# Fitting a helical minibinder to a 4Fe-4S domain-containing protein

This site on a 4Fe-4S domain-containing protein poses a mixed chemical problem. A target helix exposes glycines among hydrophobic side chains, while the surroundings present basic groups and loop backbone. A binder has to cover the nonpolar surface without leaving buried polar groups unpaired.

Target sequence: MGSDLKESVIQAAKLMAISARTAPKARGIDDVEIMVVADDAELEKIAKTMEEIGSELGKKFFIRDADNVRKSDALLLIGVKASKPKDLDCGGCGYPTCEEFRKAVRKSGSGYSGPSCAFQLMDLGIAVGSAVKTASLLNVDNRIMFSVGVAAIRLGLLKNSEIVLGIPLSAYGKSIYFDRKPKT

Starting minibinder, 65 residues: SSFDDLSLKEMIRFAAQTVLSFAMSDEFSAEDVIFVMDLSIRVANEFYRKEYGIPYYGRNSERFR

Predicted complex (target, then binder):
């Protein structure tokens, strides 16, 4: 018998997805991708991928975050096509024009490649913040995780997204997302 | 362009880079993410006003408050 709250957590993820979808985007152009993951087998596949990446990169927090995902009832993925400029010539990416941005040689970082359009990143942050604001109204436990996003990219879960953030969700008597020990 | 335009470009860069950095922070709360969202909206609005003379609206009839 599954948790009675699991279905409610999944519904919270779907409400958060509405908030991410309707968040303002530069020029009204929506390059944000959104996915709700609630199937336990898919959550396990993401968690295993996070562990593999954490081992490859020597980043232990990927392994802790994978354990959090396994214990979650739902996961919201939000991503953007960061290599697509908004054509505002704002200079925020460090290139003086979007034409220069398009010509830039792409370079890989930890879990994503750049350069990234500044307004695409701001669109992502606004969408994620809007979703988390909904979670805060509902008091559903959550944490925004880069590690989940890196695994989602490797798995091809958001087809056009080059930067993805994951938001695992749960409803226990104690939050599981902030129990890691601080440095002593 | 004006000195204000140069400073605005730096604010846009800061807001965008802050989005990426917050997801990796152990101490980043939901309230901090909402603050970054509000910052990004305000910076986007200031850019639109100065460059195009129009407000930033992802939806023409709505704004975050």
């Amino acid at each position: 018998m599954g948790s009675d709250l699991k279905e409610s957590v999944i519904q919270a993820a779907k409400l958060m997805a509405i908030s991410a979808r309707t968040a303002p985007k530069a020029r009204g152009i929506d390059d944000v991708e959104i996915m709700v993951v609630a199937d336990d087998a898919e959550l396990e596949k993401i968690a295993k991928t996070m562990e593999e990446i954490g081992s490859e990169l020597g980043k232990k927090f990927f392994i802790r975050d994978a354990d959090n995902v396994r214990k979650s009832d739902a996961l919201l993925l939000i991503g953007v096509k960061a290599s697509k400029p908004k054509d505002l010539d704002c200079g925020g990416c460090g290139y003086p024009t979007c034409e220069e941005f398009r010509k830039a040689v792409r370079k890989s970082g930890s879990g994503y490649s750049g350069p990234s359009c500044a307004f695409q990143l701001m669109d992502l942050g606004i969408a994620v913040g809007s979703a988390v604001k909904t979670a805060s109204l509902l008091n559903v436990d959550n944490r925004i995780m880069f590690s989940v996003g890196v695994a989602a990219i490797r798995l091809g879960l958001l087809k056009n997204s080059e930067i993805v953030l994951g938001i695992p969700l749960s409803a226990y008597g104690k939050s599981i997302y902030f129990d890691r020990k601080p440095k002593t | 362009s004006s000195f204000d335009d140069l400073s605005l470009k730096e604010m846009i860069r800061f807001a965008a880079q802050t989005v990426l950095s917050f997801a990796m922070s152990d101490e980043f709360s939901a309230e901090d993410v909402i603050f970054v969202m509000d910052l990004s909206i305000r910076v986007a609005n200031e850019f639109y006003r100065k460059e195009y003379g129009i407000p930033y609206y992802g939806r023409n009839s709505e704004r975050f408050r």

The binder lays two helices on the site, with loops reaching its edges. In this ranked series of variants, each design is made from the running best and compared with it. Every structure and binding effect described here is a computational prediction, not a measurement.

## 1. p.Asp26Glu/p.Tyr56Phe

Predicted binding improves in the p.Asp26Glu/p.Tyr56Phe variant, which becomes the running best. In the loop between the binder's helices, Asp26 forms salt bridges with target Arg64 and Arg180; Glu26 instead rests on target Phe61 and makes backbone hydrogen bonds with Arg64 and Arg143.

In the binder's tail, Phe56 gives up the tyrosine's hydrogen bonds to the backbone of target Pro24 and Ala26, but still covers Pro24, Lys25 and Ala26 and adds Ile126. Binder Val36 also meets target Gly125. Nonpolar packing may repay the lost polar bonds, though neither edit can be credited alone.

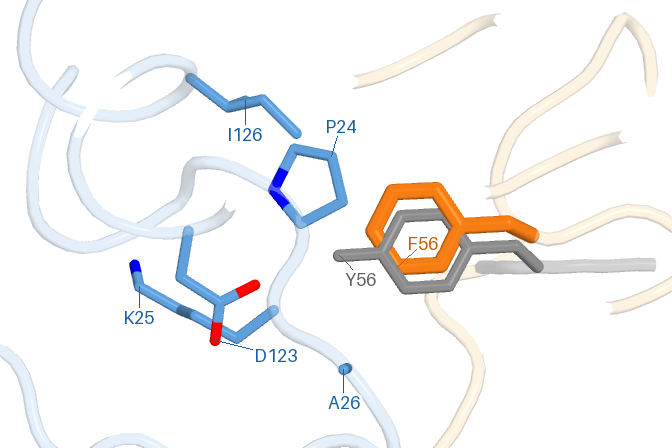
The p.Tyr56Phe edit, old side chain gray and new orange, with target Pro24, Lys25, Ala26, Asp123 and Ile126 in blue. These views use one predicted model apiece and draw its polar contacts as dashes; the text follows the consensus of the predictions, so the two can differ.

## 2. p.Tyr52Leu

The p.Tyr52Leu edit is predicted to make a tighter binder than the running best, and it is kept. On the binder's second helix, Tyr52 lies against target Leu88, which leucine only grazes, so the local contact does not explain the gain. Binder Phe64 now reaches target Pro24, suggesting that the tail settles differently.

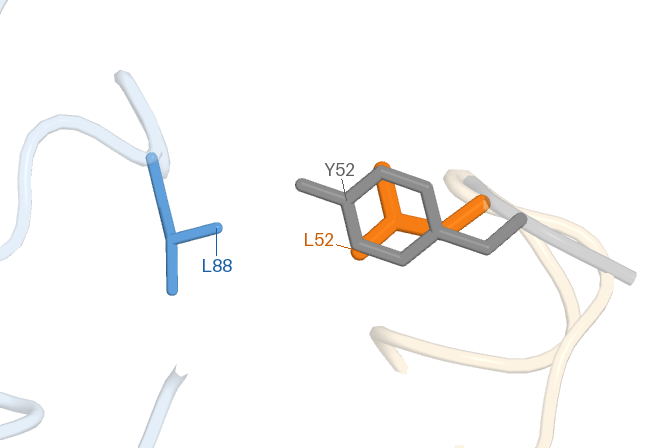
The p.Tyr52Leu edit beside target Leu88.

## 3. p.Phe56Val

Modelled engagement of the target by the p.Phe56Val variant wanes sharply. Phenylalanine spans target Pro24, Lys25, Ala26 and Ile126, whereas valine holds no lasting contact. The short, branched side chain presumably cannot bridge the target's loop and helix as a ring does. Phe56 stays.

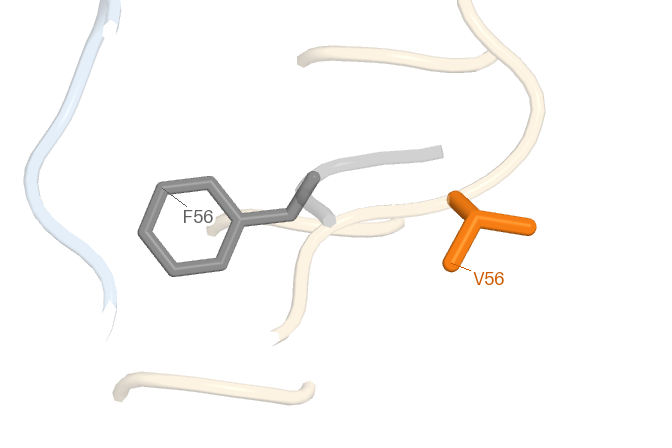
The p.Phe56Val edit, with the old binder laid onto the new pose and no target residue near enough to draw.

## 4. p.Val33Leu/p.Ile41Leu

Introduced into the second helix, p.Val33Leu/p.Ile41Leu is neutral for predicted binding and is not kept. Leu33 retains valine's contacts with target Val128, Val132 and Ile144 and adds Gly129, while position 41 stays on target Ile126. Binder Ile34 loses target Lys133. These aliphatic exchanges seem to cover much the same surface.

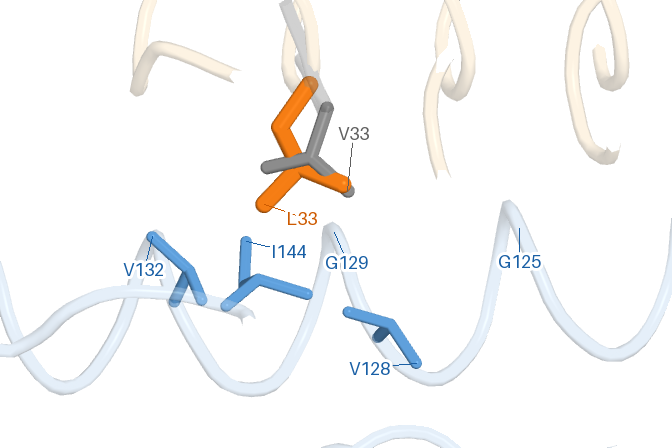
The p.Val33Leu edit among target Gly125, Val128, Gly129, Val132 and Ile144.

## 5. p.Ala16Met

Computed binding is severely impaired in the p.Ala16Met variant, so alanine stays. From the binder's first helix, Ala16 sets its methyl against target Ala118 and Leu121. Methionine also reaches target Cys93 and Ser116, but binder Ile12 loses target Phe119. The longer side chain probably crowds a close fit and disturbs the neighbouring turn.

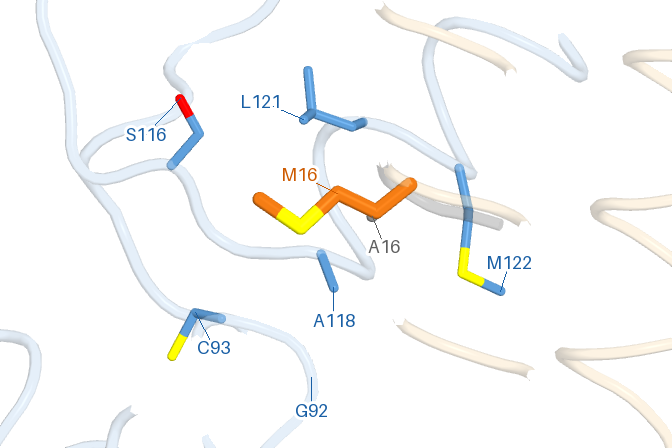
The p.Ala16Met edit with target Cys93, Ser116, Ala118 and Leu121 among its neighbours.

## 6. p.Val19Asp/p.Phe64Tyr

The p.Val19Asp/p.Phe64Tyr pair is expected to give a looser binder and is dropped. On the first helix, Val19 touches target Leu121 and Gly125; aspartate keeps only Gly125. In the tail, Phe64 lies on target Pro24, Ile126 and Ser130, while tyrosine finds no stable partner. Desolvating a carboxylate on a nonpolar patch is a plausible cost, but either edit could be responsible.

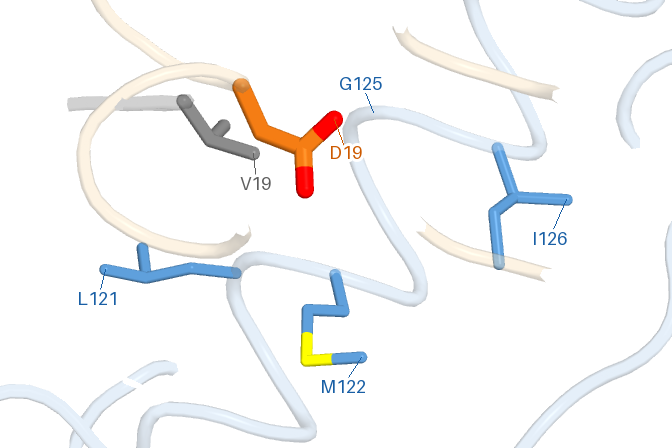
The p.Val19Asp edit facing target Leu121, Met122, Gly125 and Ile126.

## 7. p.Met11Lys

With p.Met11Lys, predicted engagement of the target intensifies, and the edit is carried forward. Neither side chain at this first-helix position keeps contact with the target, so the contacts offer no explanation. Lysine may simply suit a solvent-facing position better.

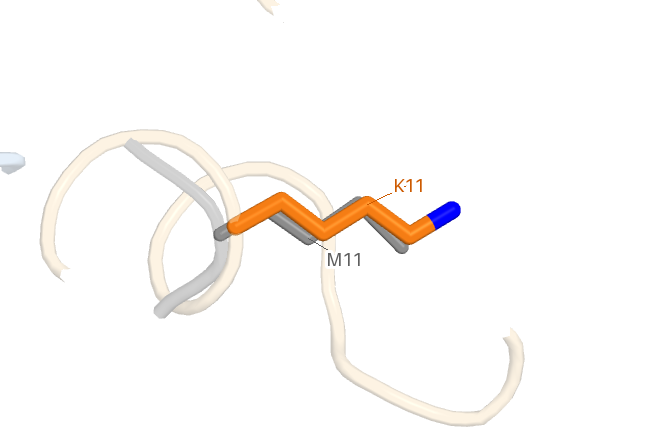
The p.Met11Lys edit, with no target residue close enough to be shown.

## 8. p.Ala16Thr/p.Glu27His

In this binder, p.Ala16Thr/p.Glu27His is a setback for modelled binding and is discarded. Thr16 still meets target Ala118 and Leu121, but binder Ile12 again loses target Phe119. In the connecting loop, His27 replaces glutamate's salt bridge to target Arg180 with a hydrogen bond to Arg143, and binder Met37 gains target Ser130. The resemblance to design 5 suggests crowding at position 16, although the histidine may contribute.

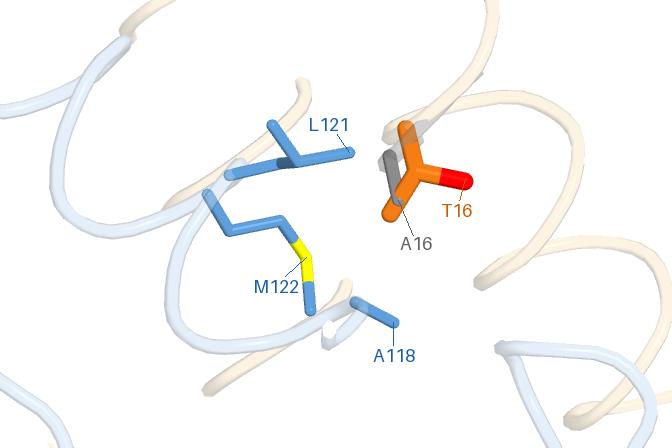
The p.Ala16Thr edit against target Ala118, Leu121 and Met122.

## 9. p.Arg65Gln

Predicted binding of the p.Arg65Gln variant is essentially unchanged. The binder's terminal arginine only brushes target Lys133, and glutamine has no persistent contact, so there seems little to lose here. The running best keeps arginine.

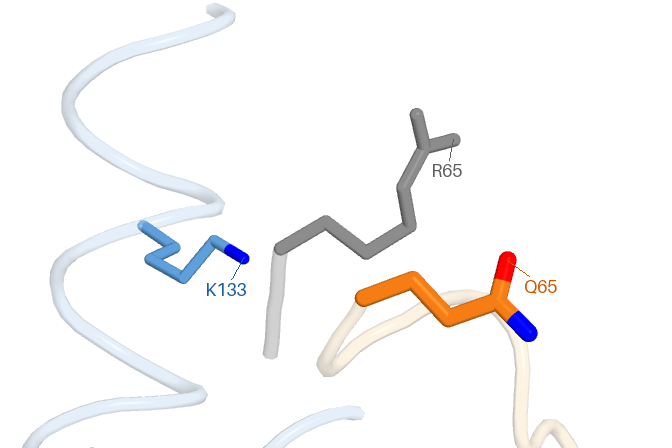
The p.Arg65Gln edit near target Lys133.

## 10. p.Ala15Met/p.Glu27Gln

The p.Ala15Met/p.Glu27Gln pair is computed to make the binder neither appreciably tighter nor looser, and is not kept. Met15, on the first helix, rests on target Met122 as alanine does. Gln27 forfeits the salt bridge to target Arg180 and only skims Arg143.

Nearby packing shifts: binder Val19 gains target Leu124, binder Ile34 gains target Val132, and binder Ala23 moves from target Leu165 to Phe146. Binder Glu26 and Phe28 lose target Phe61 and Ile144, respectively. The gains and losses may cancel.

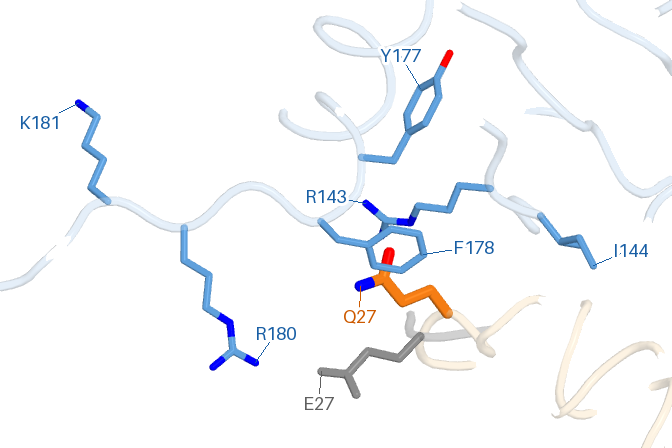
The p.Glu27Gln edit with target residues including Arg143, Ile144, Phe178 and Arg180.

## 11. p.Met24Glu/p.Met37Phe

Modelled engagement by the p.Met24Glu/p.Met37Phe variant persists at about the same level, and the running best stands. On the first helix, Glu24 keeps methionine's contacts with target Tyr112 and Phe146 and adds a hydrogen bond to the Tyr112 backbone. On the second, Phe37 keeps target Ile126, Gly129 and Lys133 and adds Ser130. Binder Phe28 also gains target Leu165, yet these additions bring no evident net benefit.

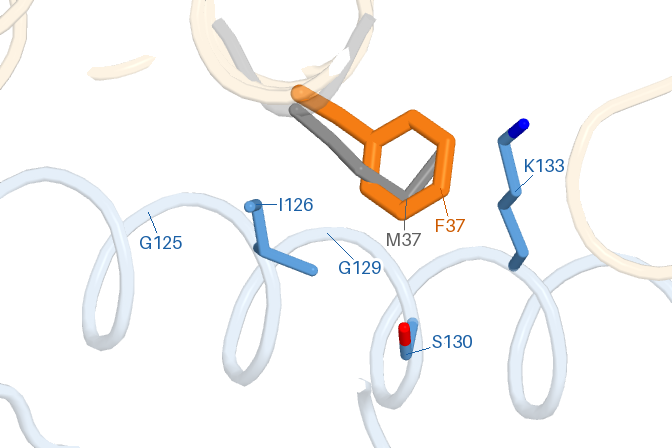
The p.Met37Phe edit over target Gly125, Ile126, Gly129, Ser130 and Lys133.

## 12. p.Ala23Phe/p.Asn60Thr

Introducing p.Ala23Phe/p.Asn60Thr is a neutral change for predicted binding, and neither edit is retained. On the first helix, Phe23 extends alanine's contact with target Leu165 to Gly125 and Val128, while binder Glu27 loses its salt bridge to target Arg180. Tail position 60 has no regular partner before or after. There appears to be room for a ring at position 23, without a clear reward.

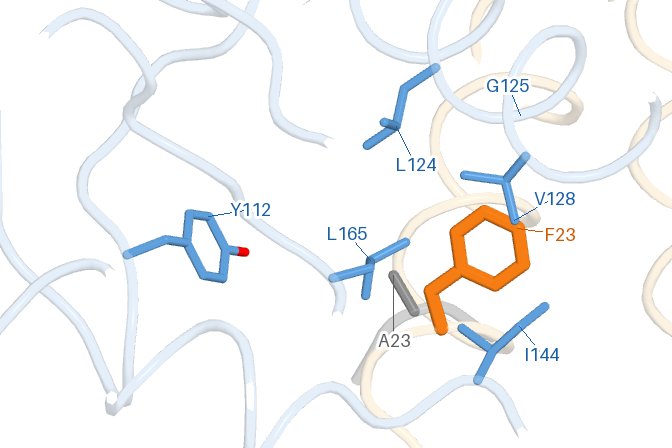
The p.Ala23Phe edit with target residues including Gly125, Val128 and Leu165.

## 13. p.Glu27Asp

In computed binding, the p.Glu27Asp variant is about level with the running best, which keeps glutamate. The shorter side chain pairs with target Arg143 instead of Arg180. With several arginines nearby, the binder's loop can apparently change partners at little cost.

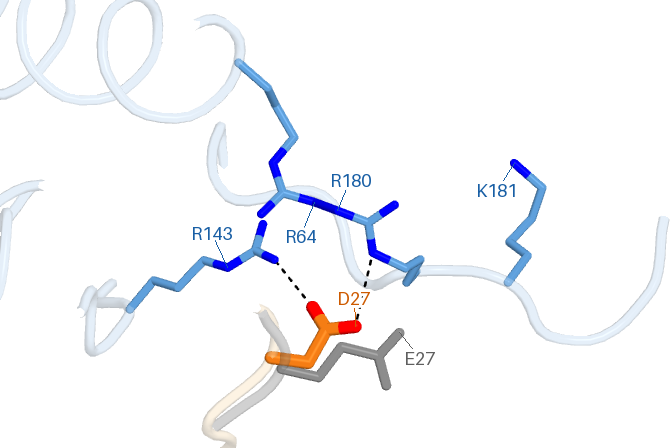
The p.Glu27Asp edit among target Arg64, Arg143, Arg180 and Lys181.

## 14. p.Val33Gly/p.Met37Phe

The p.Val33Gly/p.Met37Phe pair is predicted to tighten binding, and this design becomes the running best. Val33 sits against target Val128, Gly129, Val132 and Ile144, whereas glycine makes only glancing contact in that area. Phe37 again adds target Ser130 to methionine's contacts. Binder Ala30 gains target Val132, and binder Glu62 meets target Arg27 and hydrogen-bonds to its backbone. Binder Glu27 loses its bridge to target Arg180.

Phe37 brings no net gain in design 11, where it accompanies Glu24 and Val33. Removing bulk one turn from the ring may let the helix seat better, but glycine is not tested alone.

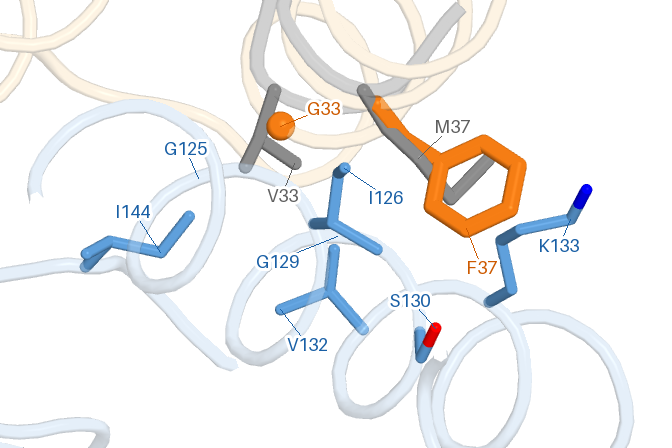
The p.Val33Gly/p.Met37Phe edits with target residues including Ile126, Gly129, Ser130, Val132, Lys133 and Ile144.

## 15. p.Met24Ile/p.Phe37Trp

Predicted engagement holds roughly steady with p.Met24Ile/p.Phe37Trp, which is not carried forward. Ile24 touches target Tyr112 and Phe146 as methionine does. Trp37 covers the same residues as phenylalanine and adds a hydrogen bond to target Ser130, perhaps merely replacing one made with water.

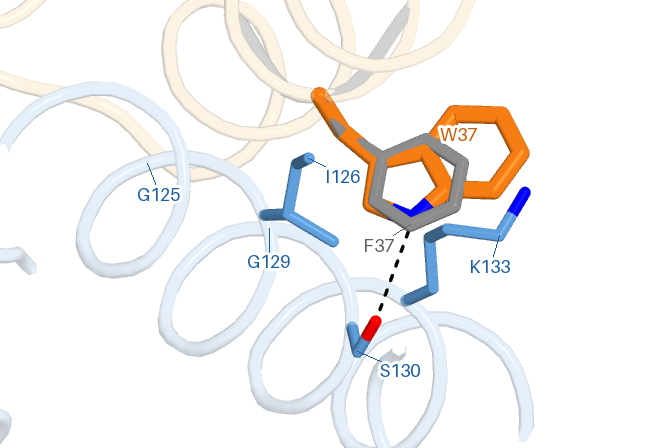
The p.Phe37Trp edit over target Gly125, Ile126, Gly129, Ser130 and Lys133.

## 16. p.Lys9Gln/p.Phe37Lys

Placed in the running best, p.Lys9Gln/p.Phe37Lys is about neutral for modelled binding and is not kept. First-helix position 9 stays on target Gly91. Lys37 retains target Ile126, Gly129 and Ser130, but packing against target Lys133 gives way to a close approach of like charges. Its methylenes may stand in for much of the ring.

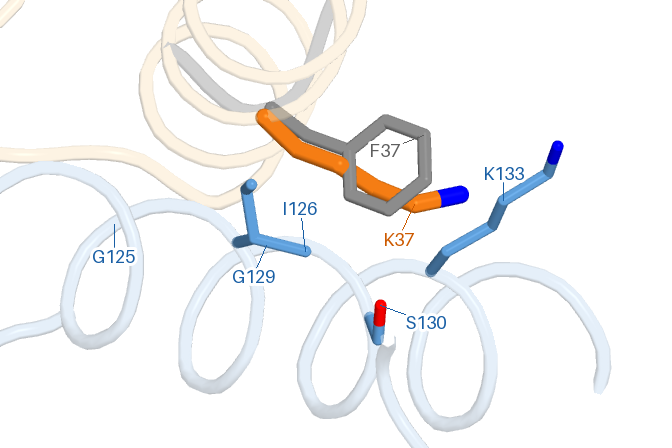
The p.Phe37Lys edit beside target Gly125, Ile126, Gly129, Ser130 and Lys133.

## What this target wants from a binder

Design 14 is the best overall, with predicted binding far better than the start's and a confidently modelled interface. It carries p.Met11Lys/p.Asp26Glu/p.Val33Gly/p.Met37Phe/p.Tyr52Leu/p.Tyr56Phe.

Final sequence: SSFDDLSLKEKIRFAAQTVLSFAMSEEFSAEDGIFVFDLSIRVANEFYRKELGIPFYGRNSERFR

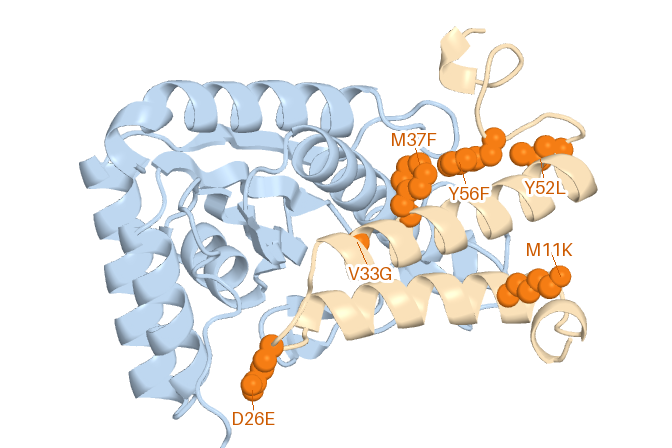
The final complex, target pale blue and binder pale orange, with side chains that differ from the start as orange spheres.

The predictions favor a largely nonpolar binder face. Ile12, Ala16, Val19 and Leu20 on the first helix, with Phe37, Ile41 and Phe47 on the second, cover the target helix from Ala118 to Lys133. The clearest preferences are for a small residue at binder position 16 and an aromatic ring at 56, lying across target Pro24 to Ala26. Glycine at 33 is favored together with phenylalanine at 37, although 37 accepts other long side chains. Leu52 and Lys11 also help, for reasons their own contacts do not reveal.

At the edge, the binder's acidic loop faces target arginines, but no particular salt bridge from position 27 appears essential. The predictions argue against bulk at 16, shortening 56 to valine and, less certainly, a carboxylate at 19. Extra contacts alone are a poor guide: what seems to matter is whether a side chain fits without disturbing its neighbours.